# Reading the interface between a minibinder and a methyltransferase-like protein

The starting design is a helical minibinder of 64 residues, resting mainly by its first two helices on a methylated-DNA-protein-cysteine methyltransferase-like protein from Gammaproteobacteria. All structures and binding effects here are predicted by computation, not measured.

Target: MDGGGARTPVTAKKFTDAARRREMLYAALAQVPAGKVVTYGQLAELAGLGRAARWVGTQLSNLPDDSRLPWHRVINQAGRLSVPEGSESWLEQCQRLRCEGVQVSNGRVSLPRYRWQP

Starting design: MNFGKEFIKVYSKELEKYSKEEIEKLVEIWQENQYAPNEEKIIKKYGKKEYEKFKKIMDKKINQ

Predicted starting complex, target first:
Amino acid sequence: MDGGGARTPVTAKKFTDAARRREMLYAALAQVPAGKVVTYGQLAELAGLGRAARWVGTQLSNLPDDSRLPWHRVINQAGRLSVPEGSESWLEQCQRLRCEGVQVSNGRVSLPRYRWQP
Amino acid sequence: MNFGKEFIKVYSKELEKYSKEEIEKLVEIWQENQYAPNEEKIIKKYGKKEYEKFKKIMDKKINQ
Repeated sequence: MDGGGARTPVTAKKFTDAARRREMLYAALAQVPAGKVVTYGQLAELAGLGRAARWVGTQLSNLPDDSRLPWHRVINQAGRLSVPEGSESWLEQCQRLRCEGVQVSNGRVSLPRYRWQP
Repeated sequence: MNFGKEFIKVYSKELEKYSKEEIEKLVEIWQENQYAPNEEKIIKKYGKKEYEKFKKIMDKKINQ
């Protein structure tokens, strides 16, 4: 673990911290029920990560294609799907939300109606 | 998945006039705006000129 004193502990600690944070994020995401949505910021707080909406978005964007995590239930605080409109991910997110009974209109979801309040 | 690459693909026509460096900056602004939208913070971080450029791209949305 000593590949670079402050370098290696910092590098190894940074990698370990990222992996731990991802585990916390995934655990929180897995709890979001079908038919509900959360915002990126809400998910970060639910995961115990504090204010980390940008980081959460990056992690969800990098999920493996075969991930079973419900990333489709995460939208931004403006009530919009945050994937590019018209993209493959956008079409998939719309379809999965609609199959769960969530109304999606022009890339928007009503947060007052659908936001999960655990 | 890679939402940034999907953004570039969806907006490729609007982005073709920009340099690689400009496109990279626009992707960063798009990501910030999509995950943590806050106009004041984005303008403070990236500059008003770059934010207005991004807004024009988003306002022109892909014509289907």

The binder's N-terminus and helix 1 lie against target Ser61, Trp71 and the stretch from Val83 to Ser89. Helix 2 and the following loop face target Tyr40, Arg54, Asn76 and Ser82. Each mutant is compared with the reference, the best design so far. Mutations are always in the binder.

## 1. Positions 10 and 32

Val10 packs against target Pro84 and Ser87, and Glu32 forms a salt bridge with target Arg54. What happens with glutamine in place of Val10 and aspartate in place of Glu32?

Prediction: The mutant comes out ahead and becomes the reference. Gln10 adds a hydrogen bond to the target's Glu85 backbone, while the shorter Asp32 keeps the salt bridge and also packs against Arg54. Either could explain the gain.

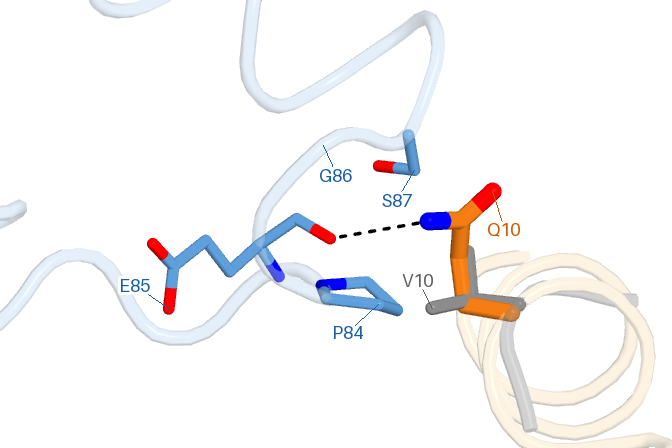
Glutamine in place of Val10 near target Pro84, Glu85 and Ser87, with the old side chain gray, the new one orange and target residues blue. Throughout, dashed lines are the polar contacts of just the one model drawn; the discussion ignores those that don't recur across predictions.

## 2. Positions 3 and 35

Phe3 lies against target Ser61, Trp71, Val83 and Ser89, and Tyr35 against target Tyr40, Arg54, Gly57 and Ser82. What follows from valine in place of Phe3 and asparagine in place of Tyr35?

Prediction: Binding is expected to weaken greatly, and no reliable pose emerges. The smaller side chains probably cannot cover the surfaces the rings did.

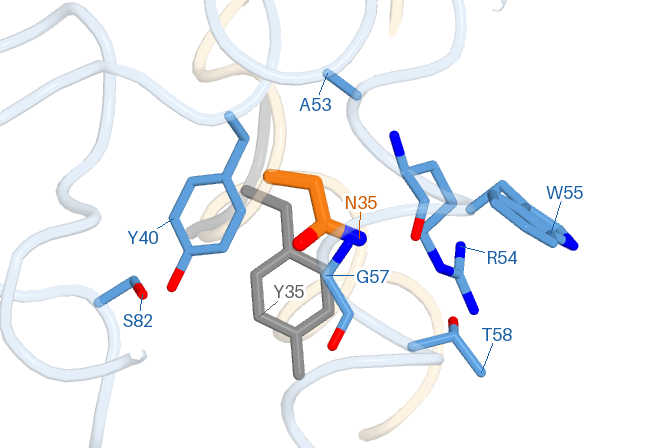
Asparagine in place of Tyr35, overlaid on the reference pose near target Tyr40, Arg54 and Gly57.

## 3. Positions 3 and 6

Near Phe3 and its patch around target Trp71, Glu6 touches target Pro84 and hydrogen-bonds to target Ser87 and Ser89. How does the design fare with tryptophan in place of Phe3 and aspartate in place of Glu6?

Prediction: The pair is predicted to strengthen binding, and both mutations carry forward. Trp3 additionally reaches target Tyr40, Leu60 and Pro84 and hydrogen-bonds to Ser89, while Asp6 forms none of Glu6's hydrogen bonds. The larger ring plausibly fills this mostly hydrophobic patch better, though its effect is not isolated.

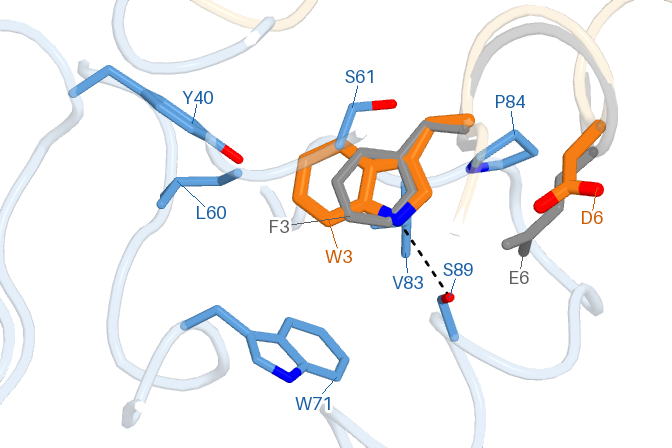
Tryptophan in place of Phe3 and aspartate in place of Glu6, with target Tyr40, Leu60, Trp71 and Pro84.

## 4. Positions 28 and 34

Glu28 grazes target Arg54. Gln34 hydrogen-bonds through its backbone to target Asn76 and Ser82, and through its side chain to the Ser82 backbone. What about lysine in place of Glu28 and methionine in place of Gln34?

Prediction: This mutant comes out behind. Met34 keeps the backbone bonds but lacks the side-chain one, and Lys28 makes no lasting contact. The missing bond or the positive charge near Arg54 may be responsible.

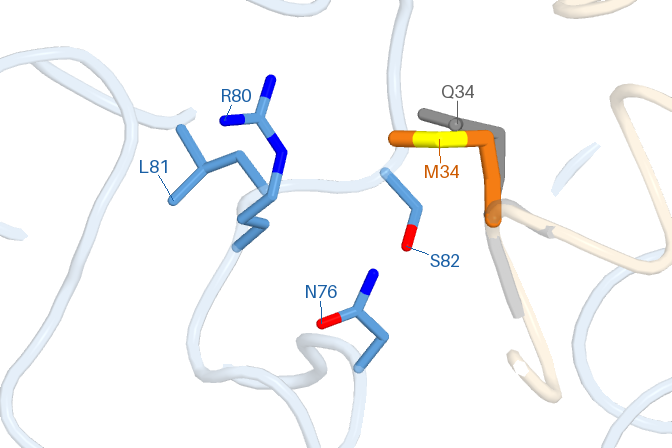
Methionine in place of Gln34 beside target Asn76 and Ser82.

## 5. Positions 34 and 36

Gln34 bonds to target Asn76 and Ser82, while Ala36, in the next loop, brushes target Ala53 and Gln77. What comes of isoleucine in place of Gln34 and arginine in place of Ala36?

Prediction: The mutant falls far behind, with no dependable placement. Isoleucine has no hydrogen-bonding side chain, and arginine may crowd the loop.

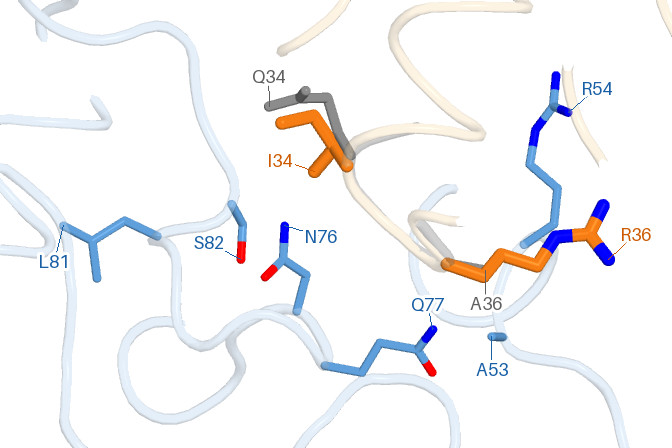
Isoleucine in place of Gln34 and arginine in place of Ala36, near target Ala53, Gln77 and Ser82.

## 6. Positions 34 and 35

Both residues touch target Ser82, and Tyr35 also lies against target Arg54. What is the effect of methionine in place of Gln34 and arginine in place of Tyr35?

Prediction: Modelled binding weakens sharply and the pose becomes uncertain. Met34 allowed a pose in mutant 4, so suspicion falls on Arg35, which trades a ring for a positive charge beside Arg54.

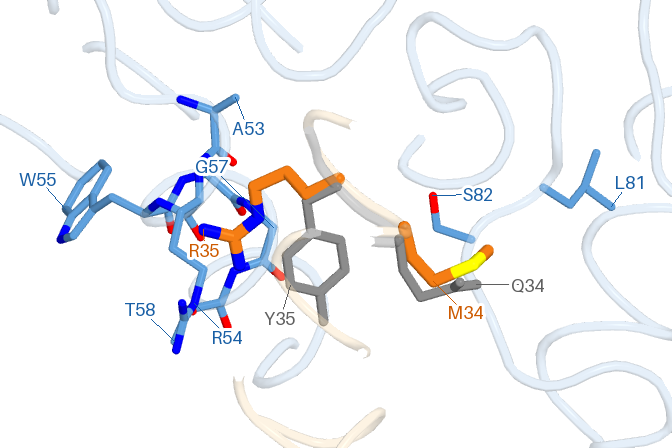
Arginine in place of Tyr35 and methionine in place of Gln34, overlaid on the reference pose near target Arg54 and Ser82.

## 7. Positions 31 and 34

Gln31 packs against and hydrogen-bonds to target Arg54, and Gln34 bonds to target Asn76 and Ser82. Where do arginine in place of Gln31 and leucine in place of Gln34 leave the design?

Prediction: It lands far behind. Arg31 sits close to Arg54, and Leu34 loses both hydrogen bonds to Ser82. These costs seem to outweigh new contacts elsewhere, including a salt bridge from binder Glu28 to Arg54.

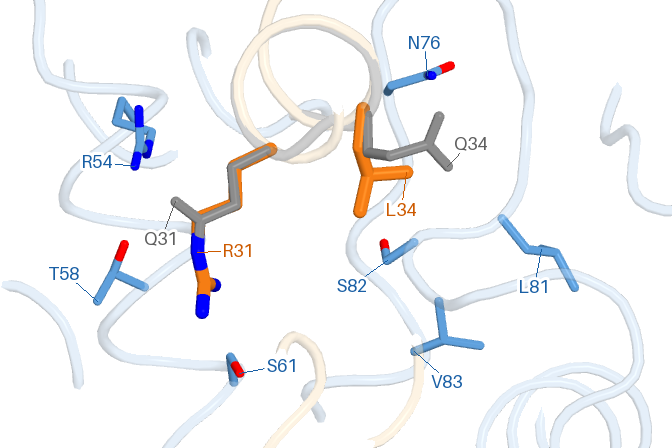
Arginine in place of Gln31 and leucine in place of Gln34, with target Arg54, Asn76 and Ser82.

## 8. Positions 1 and 35

Met1 packs against target Leu63, Asp65 and Trp71, and Tyr35 covers the surface around target Gly57. What happens with phenylalanine in place of Met1 and serine in place of Tyr35?

Prediction: A large weakening of binding is computed, with no trustworthy pose. Serine is probably too small to substitute for the ring, though Phe1 may contribute.

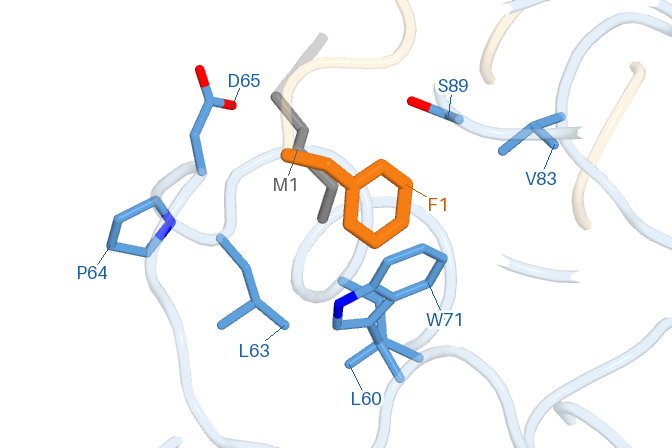
Phenylalanine in place of Met1 near target Leu63, Asp65 and Trp71.

## 9. Positions 2 and 31

Asn2 makes a backbone-to-backbone hydrogen bond with target Ser61, and Gln31 contacts target Arg54. How do arginine in place of Asn2 and phenylalanine in place of Gln31 perform?

Prediction: They leave the mutant far behind and without a settled pose. A rigid ring might fit poorly against Arg54, but the contacts cannot identify the cause.

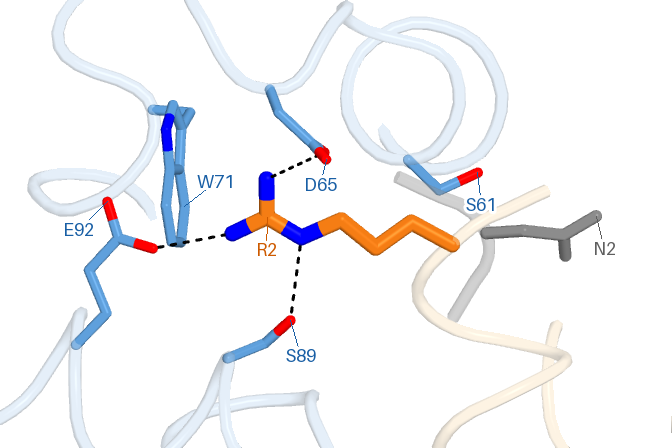
Arginine in place of Asn2 near target Ser61 and Asp65.

## 10. Positions 34 and 36

Gln34 reaches the target's Ser82 backbone, and Ala36 lightly touches target Ala53 and Gln77. What about asparagine in place of Gln34 and tyrosine in place of Ala36?

Prediction: The pair is predicted to weaken binding greatly. Asn34 keeps the side-chain bond to Ser82 but loses the one from its own backbone. Tyr36 packs against Gln77, while binder Gln31 and Tyr35 each lose some packing. The shorter amide or the added bulk may shift helix 2.

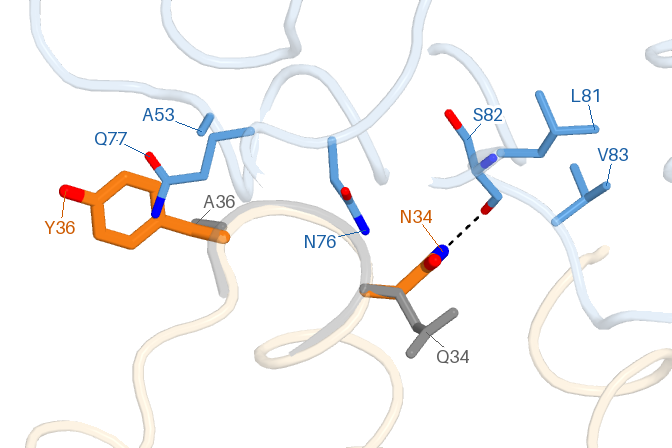
Asparagine in place of Gln34 and tyrosine in place of Ala36, beside target Asn76, Gln77 and Ser82.

## 11. Positions 7 and 32

Phe7 only skims target Pro84, while Asp32 packs against and pairs with target Arg54. What follows from methionine in place of Phe7 and glutamate in place of Asp32?

Prediction: The mutant trails by a wide margin. Met7 also skims Pro84, and the salt bridge survives, but positions 31 and 32 stop packing against Arg54. Together with mutant 1, this suggests aspartate fits better, although Phe7 could also support the binder's fold.

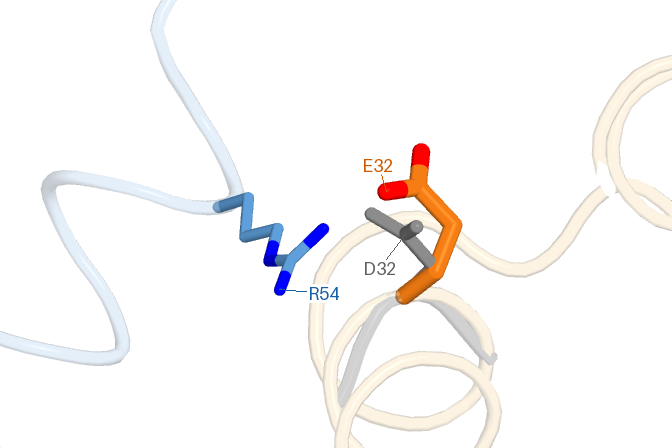
Glutamate in place of Asp32 beside target Arg54.

## 12. Positions 1 and 41

Met1 rests on target Leu63, Asp65 and Trp71, and Lys41, in helix 3, sits near the like-charged target Arg51. What results from phenylalanine in place of Met1 and isoleucine in place of Lys41?

Prediction: Computed binding weakens substantially. Phe1 keeps Met1's contacts and adds target Ser61, and Ile41 removes the repulsion. Binder Trp3 loses its bond to target Ser89 and binder Pro37 its packing on target Asn76, but these changes hardly explain so large a drop.

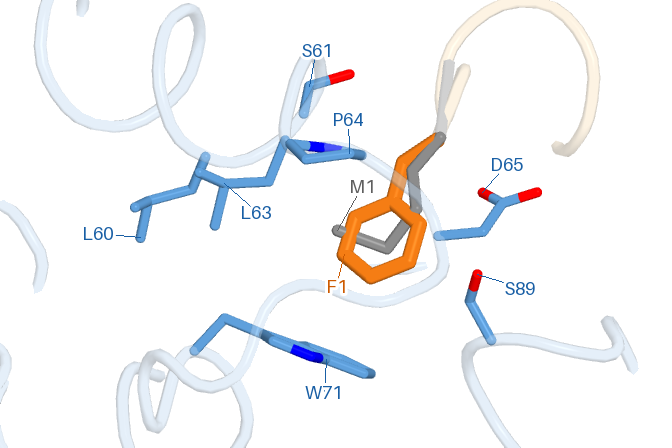
Phenylalanine in place of Met1 with target Ser61, Leu63, Asp65 and Trp71.

## 13. Positions 1 and 35

Met1 lies against target Asp65 and Trp71, and Tyr35 against target Tyr40 and Gly57. What do glutamate in place of Met1 and threonine in place of Tyr35 do?

Prediction: The mutant comes out far behind and cannot be placed reliably. Glu1 may repel Asp65, and threonine, like the other replacements for Tyr35, lacks an aromatic face.

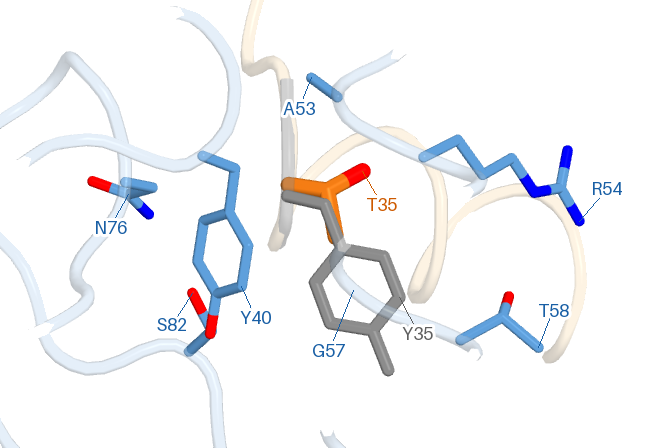
Threonine in place of Tyr35 near target Tyr40, Arg54 and Gly57.

## 14. Positions 10 and 31

Gln10 touches target Pro84 and bonds to the target's Glu85 backbone, while Gln31 packs against and bonds to target Arg54. What happens with valine in place of Gln10 and methionine in place of Gln31?

Prediction: The mutant comes out ahead and becomes the reference. Both positions keep their packing but lose their hydrogen bonds. Binder Glu28 gains a salt bridge with Arg54, and binder Gln34 loses its backbone bond to target Ser82. Flexible, uncharged methionine may suit the flank of Arg54, and Gln10 appears dispensable.

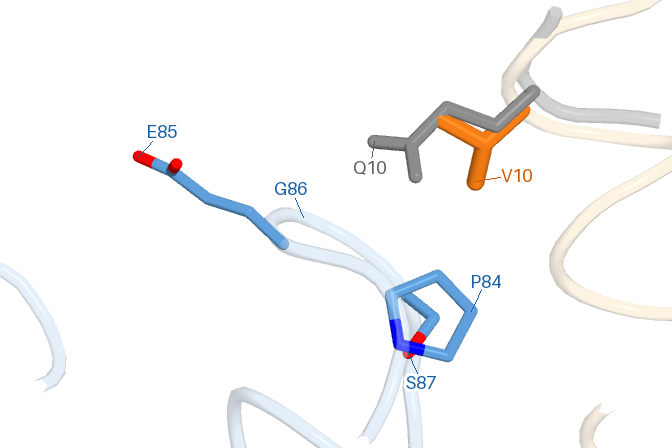
Valine in place of Gln10 near target Pro84 and Glu85.

## 15. Positions 32 and 34

Asp32 pairs with target Arg54, and Gln34 bonds to target Asn76 and Ser82. How do methionine in place of Asp32 and arginine in place of Gln34 fare?

Prediction: They are expected to weaken binding severely, and no convincing pose remains. Methionine cannot form the salt bridge, and arginine may be too long beside Ser82.

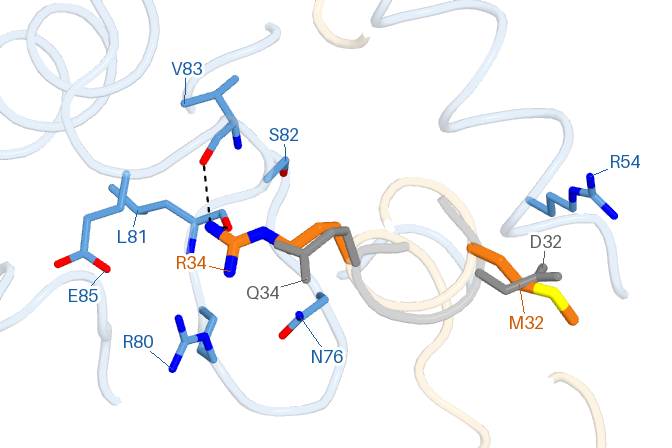
Methionine in place of Asp32 and arginine in place of Gln34, with target Arg54, Asn76 and Ser82.

## 16. Positions 3 and 28

Trp3 packs against target Tyr40, Leu60, Ser61, Trp71 and Val83, and Glu28 pairs with target Arg54. What about glutamine in place of both Trp3 and Glu28?

Prediction: The mutant drops far behind, its placement uncertain. Removing the large ring probably leaves the hydrophobic patch uncovered, and the lost charge may add to the cost.

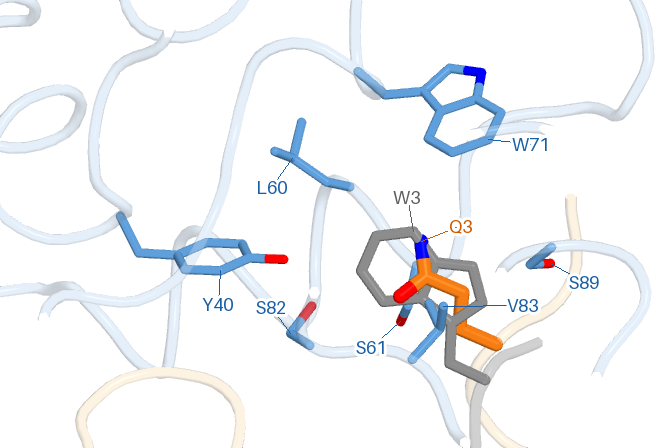
Glutamine in place of Trp3 near target Tyr40, Leu60, Trp71 and Val83.

## 17. Positions 6 and 30

Asp6 touches target Pro84 and Ser87, and Trp30 also packs against Pro84. What comes of glutamine in place of Asp6 and tyrosine in place of Trp30?

Prediction: Modelled binding weakens greatly, even though Gln6 adds hydrogen bonds to target Ser87 and Ser89 and Tyr30 adds one to the target's Ser82 backbone. The contacts do not explain this, though Trp30 may help pack the binder itself.

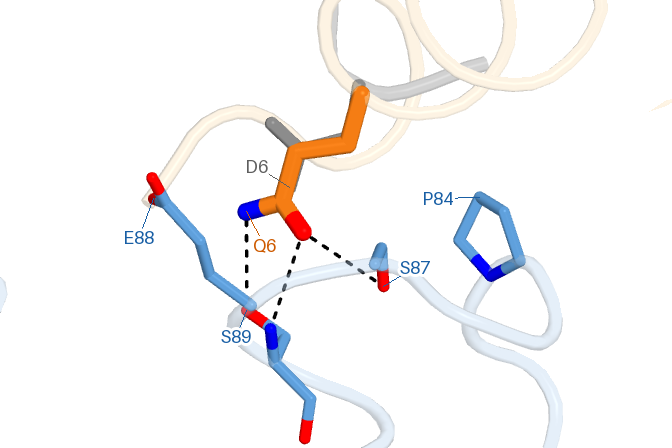
Glutamine in place of Asp6 beside target Pro84, Ser87 and Ser89.

## The resulting design

Mutant 14 is the best overall, far ahead of the starting design in the prediction and with a confidently modelled interface. It carries Trp3, Asp6, Met31 and Asp32, with position 10 back at valine.

Final design: MNWGKDFIKVYSKELEKYSKEEIEKLVEIWMDNQYAPNEEKIIKKYGKKEYEKFKKIMDKKINQ

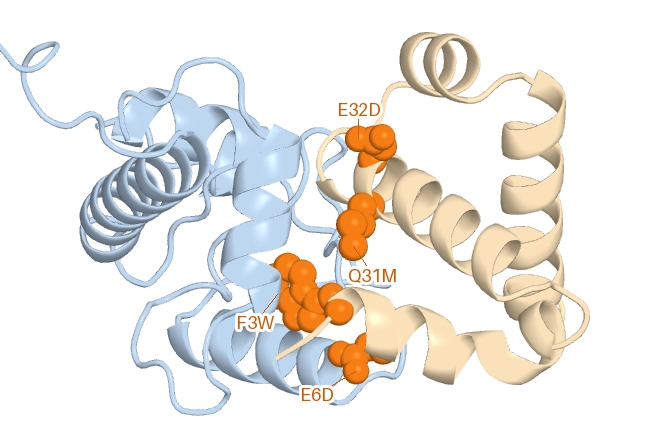
The final complex, with the target pale blue, the binder pale orange and side chains that differ from the start as orange spheres.

## What this target wants from a binder

Because the mutations come in pairs, individual preferences remain inferences. The predictions favor two aromatic anchors: tryptophan at binder position 3, against target Leu60, Trp71 and Val83, and tyrosine at 35, against target Tyr40, Arg54 and Gly57. Around target Arg54, they favor acids at 28 and 32, preferably aspartate at 32, with methionine at 31.

They also favor keeping glutamine at binder position 34 for target Ser82, methionine at 1 by target Trp71, and Asp6, Val10 and Trp30 around target Pro84. They argue against shrinking either anchor, adding positive charge near Arg54 or putting bulk at 36. Extra hydrogen bonds alone do not ensure stronger predicted binding.